Designing an antibody Fv against a Butyrivibrio immunity protein

The target is the self-protective colicin-like immunity protein of an unclassified Butyrivibrio: MEKVLGLFKELLQFFKNYGDSRITPQYKSLQGAIEYLESDALEEDKVDCIEACYRSLYPPREGLSEFYVFNKDADRMNEINSELERIKGELGRAVAAVLDQ

The starting binder is an antibody Fv: VH: EVQLQESGPSLVKPSQTLSLTCSVTGDPSAIGQLSWIRKFPGNKLEYMGYIQLLGDTYYHPSLKSRISITRDTSKNQYYLQLNSVTTEDTATYYCASEQGYVWGAGTTVTVSS VL: DIVLTQSPATLSVTPGDSVSLSCRASQSIYAGLHWYQQKSHESPRLLIKYASVLESGIPSRFSGSGSGTDFTLSINSVETEDFGMYFCQQFKSYPYTFGGGTKLEIK

Predicted structure:
């Protein structure tokens, strides 16, 4: 639970630094989920919130499956997108662990 | 670091079901979405579909009626099932990580009577 | 579906030559393109990601350029290990698609 919240916050910060209109729905979903997870809601409802938010990050089209950060400097572009891939990988693992409970 | 390895039969008869396994070793979280891709004789590549971390699947429209991609997270294995095969399904089948960063070695399947 | 057209279909060269391979998309895919190399009896290997970013471990003689609809893979001073097939693949829109490939062969 807490690990997923931290990774949602990392991803939100990444979008603040590098995001654009392509991921506005994902940005809003992260904001809402973070607020809900920090509330006094029931643990069962928080788990449902995590699942719903994660699915919204990976819609059938657009979202994190297709998002990358463009930079004219190839080394810089690789650095930025490598950080995104790290966050995505850790988030997927953390979400899977929560939902497998 | 992650590695992918396909396994399954090399020969399947027409009208049968092709079943393949992709085994993951190393860090499975590095996979992301798991895709199945095939290469036909003549070097044409086709992206068959993928399975997302939570189990949702997305299939190429031409395969949607015959394909199934599944997984067993406890075994770090992913499966491809292709029903009602014909000789046109003869290909080398690959599993690959999200965005194609890691590919399996591939397994060649011949569909013949 | 987004169609990727690769040209030439075959490129015959002598080691030491410099070459360029073309991939053209049927609509704009921005920088949403990867380049792969596939040698005989091997799996594809990612060379270039996001049209221009060299993958870790790939020799610096490989480079990629382009955006929108026209993309180029360049090999400066081809080595004998570079012969094989080269594919472009778009990831802008599902279904993701591949080009038909360019065969790089020894002259």
């Amino acid at each position: 639970m807490e690990k997923v919240l931290g990774l949602f916050k990392e991803l939100l910060q990444f979008f603040k630094n590098y995001g654009d209109s392509r991921i506005t729905p994902q940005y809003k979903s992260l904001q809402g989920a973070i607020e809900y997870l920090e509330s006094d809601a029931l643990e069962e409802d928080k788990v449902d919130c995590i699942e719903a938010c994660y699915r919204s990050l990976y819609p059938p089209r657009e979202g994190l499956s297709e998002f990358y950060v463009f930079n004219k400097d190839a080394d810089r572009m690789n650095e930025i997108n490598s950080e995104l891939e790290r966050i995505k990988g850790e988030l997927g693992r953390a979400v899977a662990a929560v939902l497998d409970q | 670091e992650v590695q992918l390895q396909e396994s399954g039969p090399s020969l399947v008869k027409p009208s049968q079901t092709l079943s393949l396994t992709c085994s993951v070793t190393g860090d499975p979280s590095a996979i992301g979405q798991l895709s199945w891709i095939r290469k036909f004789p003549g070097n044409k590549l086709e992206y068959m579909g993928y399975i997302q971390l939570l189990g949702d699947t997305y299939y190429h429209p031409s395969l949607k009626s015959r394909i199934s991609i599944t997984r067993d997270t406890s075994k770090n294995q992913y499966y491809l099932q292709l029903n009602s095969v014909t000789t046109e399904d003869t290909a080398t089948y690959y599993c690959a990580s999200e965005q194609g960063y890691v590919w399996g070695a591939g397994t060649t399947v011949t569909v013949s009577s | 579906d987004i169609v990727l057209t690769q040209s030439p279909a075959t490129l015959s060269v002598t080691p030491g030559d410099s070459v360029s391979l073309s991939c053209r998309a049927s609509q704009s895919i921005y920088a949403g393109l990867h380049w792969y190399q596939q040698k005989s009896h091997e799996s594809p290997r990612l060379l270039i990601k996001y049209a221009s970013v060299l993958e870790s471990g790939i020799p610096s003689r490989f480079s990629g350029s382009g955006s929108g609809t026209d993309f180029t893979l360049s090999i400066n001073s081809v080595e004998t290990e570079d012969f094989g097939m080269y594919f472009c693949q778009q990831f802008k829109s599902y279904p993701y698609t591949f080009g038909g490939g360019t065969k790089l062969e020894i002259k």

Binder residues carry H: for the heavy chain or L: for the light chain, and residues without a prefix belong to the target. Numbering is sequential along each chain. Every structure here, and every gain, loss or tie, is a computational estimate rather than a measurement.

The site combines helical residues, including Tyr54, Arg55, Met77, Lys88 and Arg93, with loop residues running from Tyr58 to Asp73. Each candidate makes one substitution in the parent, meaning the best design so far.

What happens with tyrosine in place of L:Lys49? Predicted affinity decreases, and the parent stays. This framework lysine only grazes Asn78, and with tyrosine the binder cannot be placed reliably on the target. A bulky ring may fit poorly here, but so faint a contact does not explain the loss.

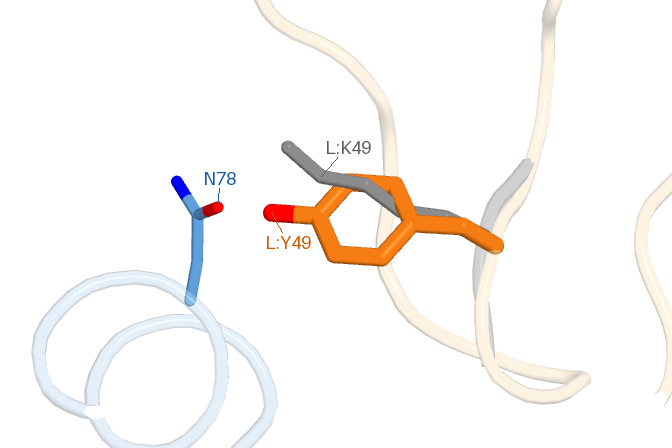
Tyrosine in place of L:Lys49, laid onto the parent's pose near Asn78, with the old side chain gray, the new one orange and the target blue. In every panel, a dashed line is a polar contact in that particular model; the discussion ignores those that don't recur across predictions.

How does phenylalanine in place of L:Tyr94 fare? It is computed to be favorable, and this candidate becomes the parent. The CDR-L3 tyrosine brushes Glu66, while phenylalanine lightly touches both Arg61 and Glu66. The substitution removes a hydroxyl and keeps the ring, but these marginal contacts leave the reason for the gain unclear.

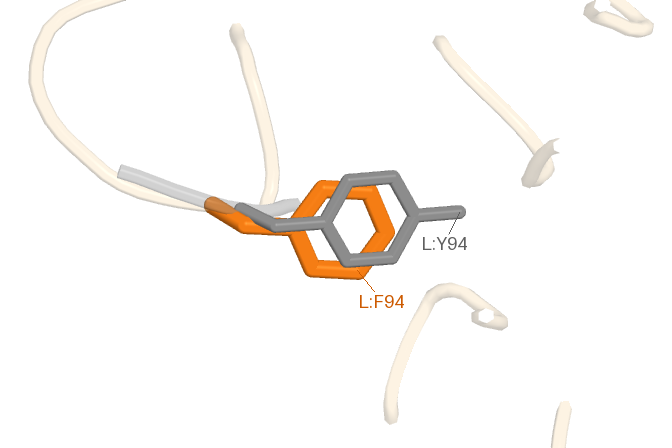
Phenylalanine in place of L:Tyr94, with no target residue close enough to be drawn.

What does glutamate in place of H:Tyr50 do? The modelled interaction gets much weaker, so the tyrosine stays. This CDR-H2 residue has only a glancing contact with Pro60, yet the candidate's binding position is uncertain. The ring may support neighboring binder residues in a way that a flexible, charged side chain cannot.

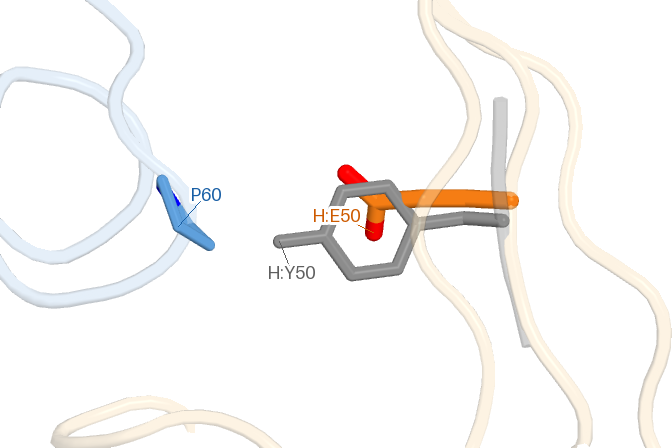
Glutamate in place of H:Tyr50, shown with Pro60.

What comes of aspartate in place of H:Gln52? It is strongly disfavored by the calculation and is dropped. From CDR-H2, the glutamine lies against Tyr58 and hydrogen bonds to that residue's backbone and to Ser65. No dependable arrangement emerges with aspartate. Its side chain is shorter, charged and unable to donate a hydrogen bond, which probably makes it a poor match for this loop.

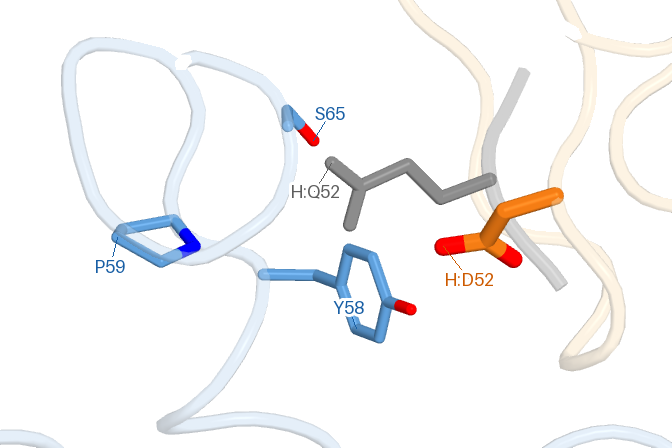
Aspartate in place of H:Gln52, shown with Tyr58, Pro59 and Ser65.

And aspartate in place of H:Glu98? Predicted affinity is about the same, and the parent is retained. The CDR-H3 glutamate forms a salt bridge with Lys88, whereas the shorter aspartate makes no lasting contact with the target. The bridge therefore seems to contribute little, as can happen when charges are nearly as well satisfied by water.

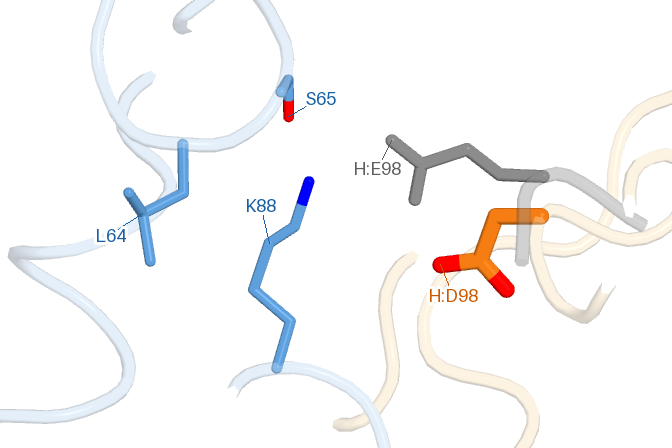
Aspartate in place of H:Glu98, shown with Leu64, Ser65 and Lys88.

What is the effect of phenylalanine in place of L:Tyr96? The candidate is expected to be a weaker binder and is set aside. Either ring rests against Glu66 from CDR-L3, but only tyrosine has the hydroxyl that hydrogen bonds to it. Losing that bond is the likely cost, and a new one from the backbone of L:Phe94 to Glu66 apparently does not make up for it.

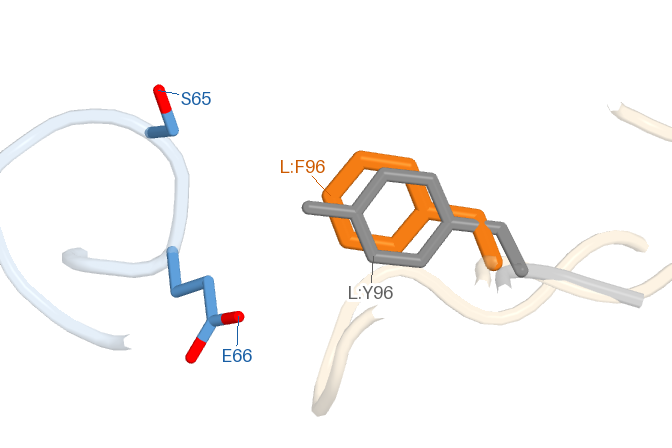
Phenylalanine in place of L:Tyr96, shown with Ser65 and Glu66.

How does the design respond to valine in place of L:Phe91? Predicted affinity decreases sharply, leaving the parent as it is. The CDR-L3 phenylalanine sits against Tyr68, and with valine the complex cannot be modelled with confidence. Valine is also hydrophobic, so the position seems to need the reach and broad face of a ring.

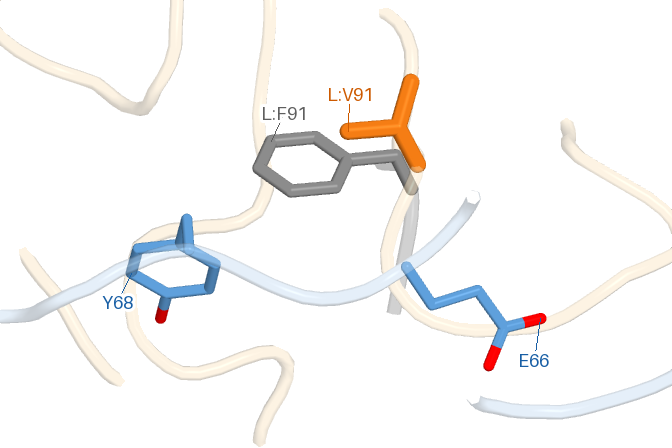
Valine in place of L:Phe91, shown with Glu66 and Tyr68.

What about methionine in place of L:Ser52? The modelled interaction gets stronger, and the substitution is carried forward. The small CDR-L2 serine hardly reaches Ala74 and Met77, while methionine settles against both and against Lys72. Its long, flexible, nonpolar side chain probably covers surface that serine leaves open.

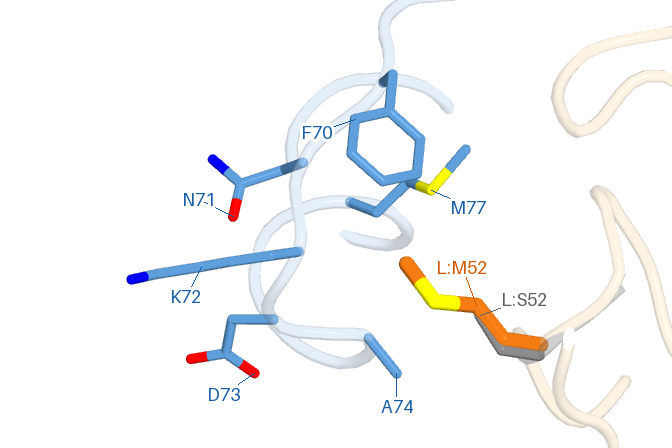
Methionine in place of L:Ser52, with target residues including Lys72, Ala74 and Met77.

What does aspartate in place of H:Gln52 do in this new parent? It is again computed to be highly unfavorable, and glutamine remains. Here the glutamine contacts Tyr58 and hydrogen bonds to Ser65, while aspartate once more leaves the binding geometry in doubt. The light-chain methionine does not appear to compensate for a mismatch at this part of the site.

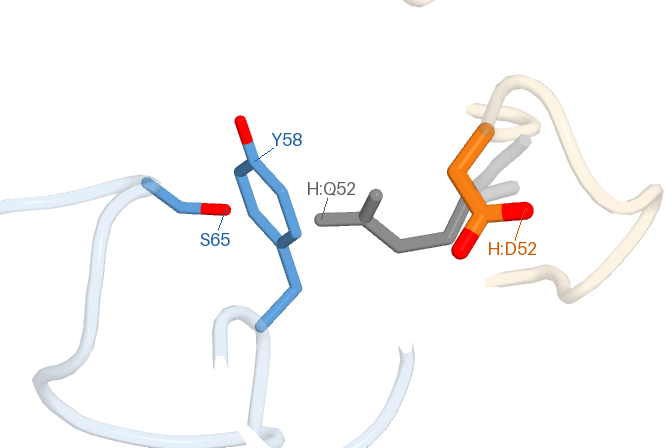
Aspartate in place of H:Gln52, shown with Tyr58 and Ser65.

What follows from serine in place of H:Ala30? The calculation finds little difference, so the alanine is kept. Alanine at this CDR-H1 position has no consistent target contact, and serine merely skims Arg93. The hydrogen bond from H:Gln52 to Ser65 also disappears, which suggests that this bond alone does not account for the glutamine's importance.

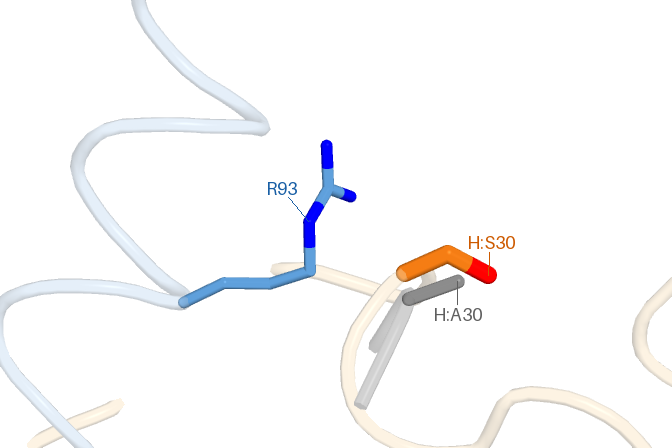
Serine in place of H:Ala30, shown with Arg93.

How does asparagine in place of L:Tyr50 compare with the parent? It is expected to give a much weaker binder and is not adopted. The CDR-L2 tyrosine spans Tyr68, Met77 and Asn81. Asparagine still meets Tyr68 and Met77 but loses Asn81, and the bond from H:Gln52 to Ser65 goes too. A small polar amide probably cannot fill the space that the ring occupies between the target's loop and helix.

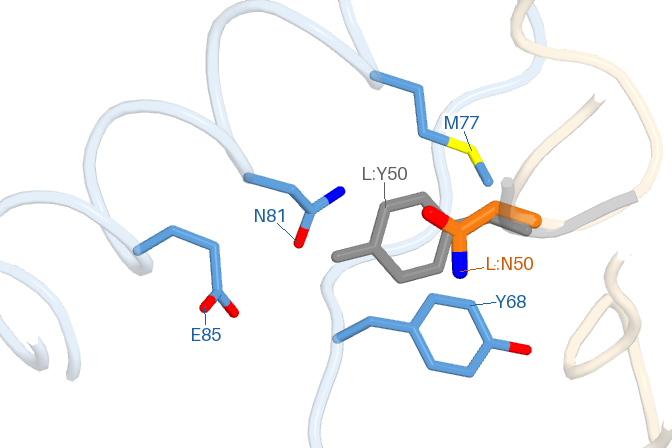
Asparagine in place of L:Tyr50, shown with Tyr68, Met77, Asn81 and Glu85.

What is the result of lysine in place of L:Phe94? Predicted affinity decreases, and phenylalanine stays. The ring has only faint contact with Pro60 and Glu66, whereas lysine hydrogen bonds to the Pro60 backbone and forms a salt bridge with Glu66. Elsewhere, H:Leu54 gains contact with Glu51, but H:Tyr58 comes away from Pro60 and H:Gln52 loses its bond to Ser65. These shifts, along with the cost of taking a charge out of water, may outweigh the new polar contacts.

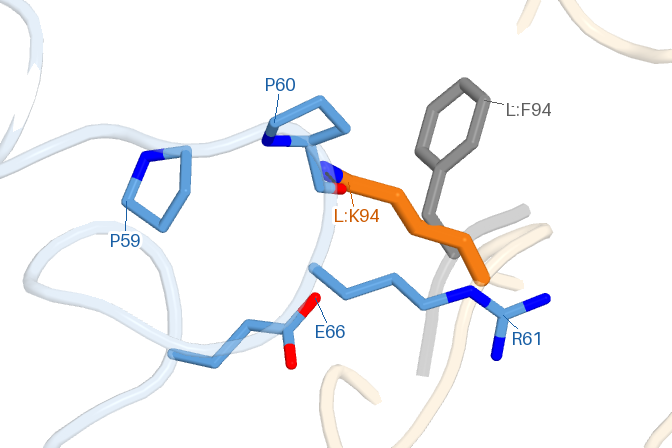
Lysine in place of L:Phe94, shown with Pro59, Pro60, Arg61 and Glu66.

What happens with leucine in place of H:Gly32? Predicted affinity increases greatly, making this candidate the parent. The CDR-H1 glycine has no side chain and no persistent target contact, while leucine lies against Lys88, probably along the hydrocarbon part of that lysine. The gain comes even though H:Ser29 no longer rests against Arg93 and the salt bridge from H:Glu98 to Lys88 is lost. Nonpolar contact with Lys88 may be worth more than pairing with its charge, and replacing glycine may also steady the loop.

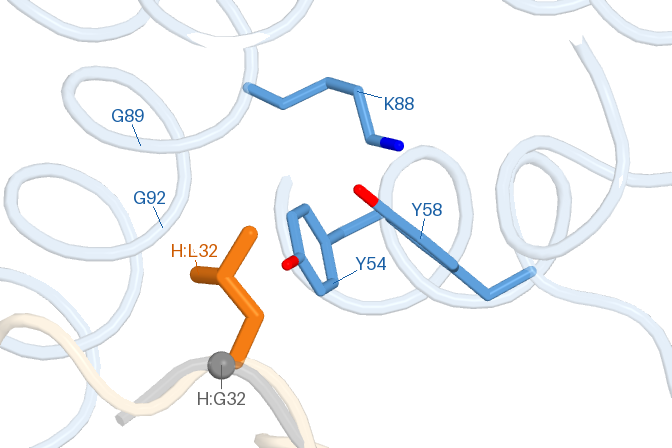
Leucine in place of H:Gly32, shown with Tyr54, Tyr58, Lys88, Gly89 and Gly92.

How does isoleucine in place of L:Tyr30 fare? It is computed to be roughly neutral and is not carried forward. The CDR-L1 tyrosine is just within reach of Tyr68. Isoleucine fits against Phe70 instead, while L:Met52 loses its contact with Lys72, so the gain and loss may cancel.

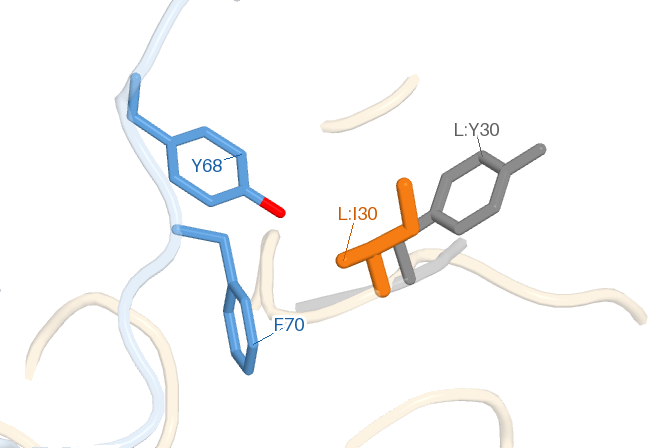
Isoleucine in place of L:Tyr30, shown with Tyr68 and Phe70.

What does threonine in place of H:Ser29 do? The modelled interaction is essentially unchanged, and the parent stands. Both residues hydrogen bond to Arg93 from CDR-H1. Threonine, with its extra methyl group, also leans against the arginine, but that contact appears to add little.

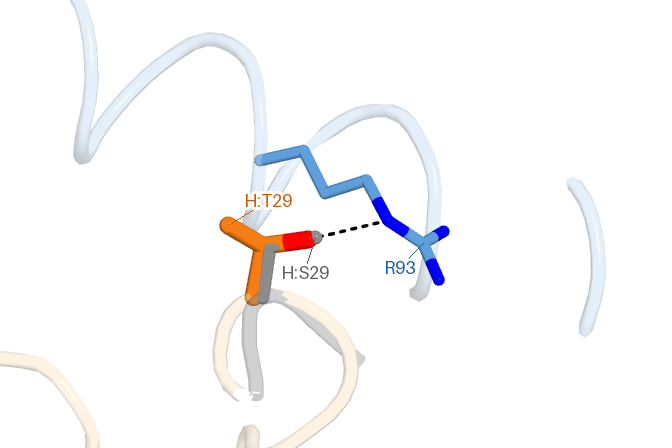
Threonine in place of H:Ser29, shown with Arg93.

Which design comes out best overall? It has phenylalanine in place of L:Tyr94, methionine in place of L:Ser52 and leucine in place of H:Gly32. It is expected to be a much stronger binder than the starting Fv, and its interface is predicted with confidence.

Its sequence is: VH: EVQLQESGPSLVKPSQTLSLTCSVTGDPSAILQLSWIRKFPGNKLEYMGYIQLLGDTYYHPSLKSRISITRDTSKNQYYLQLNSVTTEDTATYYCASEQGYVWGAGTTVTVSS VL: DIVLTQSPATLSVTPGDSVSLSCRASQSIYAGLHWYQQKSHESPRLLIKYAMVLESGIPSRFSGSGSGTDFTLSINSVETEDFGMYFCQQFKSFPYTFGGGTKLEIK

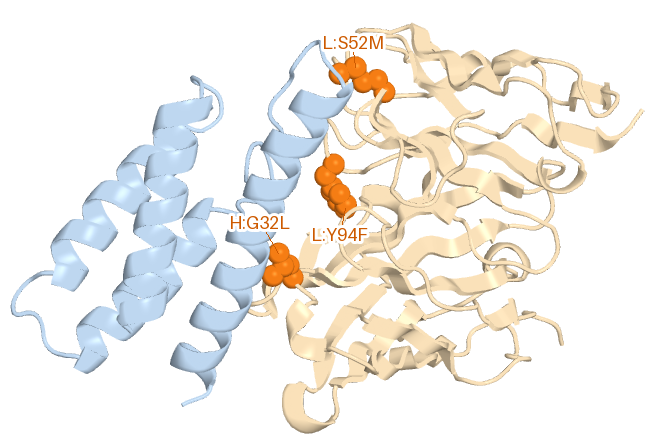
The whole final complex, with the target pale blue, the binder pale orange and the side chains that differ from the start as orange spheres.

What does this target want from a binder? On the light chain, the predictions favor aromatic rings at L:Tyr50 and L:Phe91 against Tyr68, and a long nonpolar side chain at L:Met52 to reach Lys72, Ala74 and Met77. Near Glu66, they prefer a hydroxyl-bearing ring at L:Tyr96, where it makes a hydrogen bond, and a plain ring at L:Phe94.

On the heavy chain, they favor a hydrophobic side chain at H:Leu32 against Lys88, the neutral amide of H:Gln52 beside Tyr58 and Ser65, and the ring of H:Tyr50. The modelled interface also has H:Leu53 and H:Leu54 against Tyr54, with salt bridges from H:Asp56 to Arg55 and from H:Asp27 to Arg93, although no candidate tests those positions.

The predictions disfavor shrinking the rings that meet Tyr68, putting acids in place of H:Tyr50 or H:Gln52, and using tyrosine in place of L:Lys49 or lysine in place of L:Phe94. Salt bridges bring no net predicted benefit where they are tested. The calculation instead favors keeping the aromatic contacts and extending small residues into nonpolar side chains that reach the target.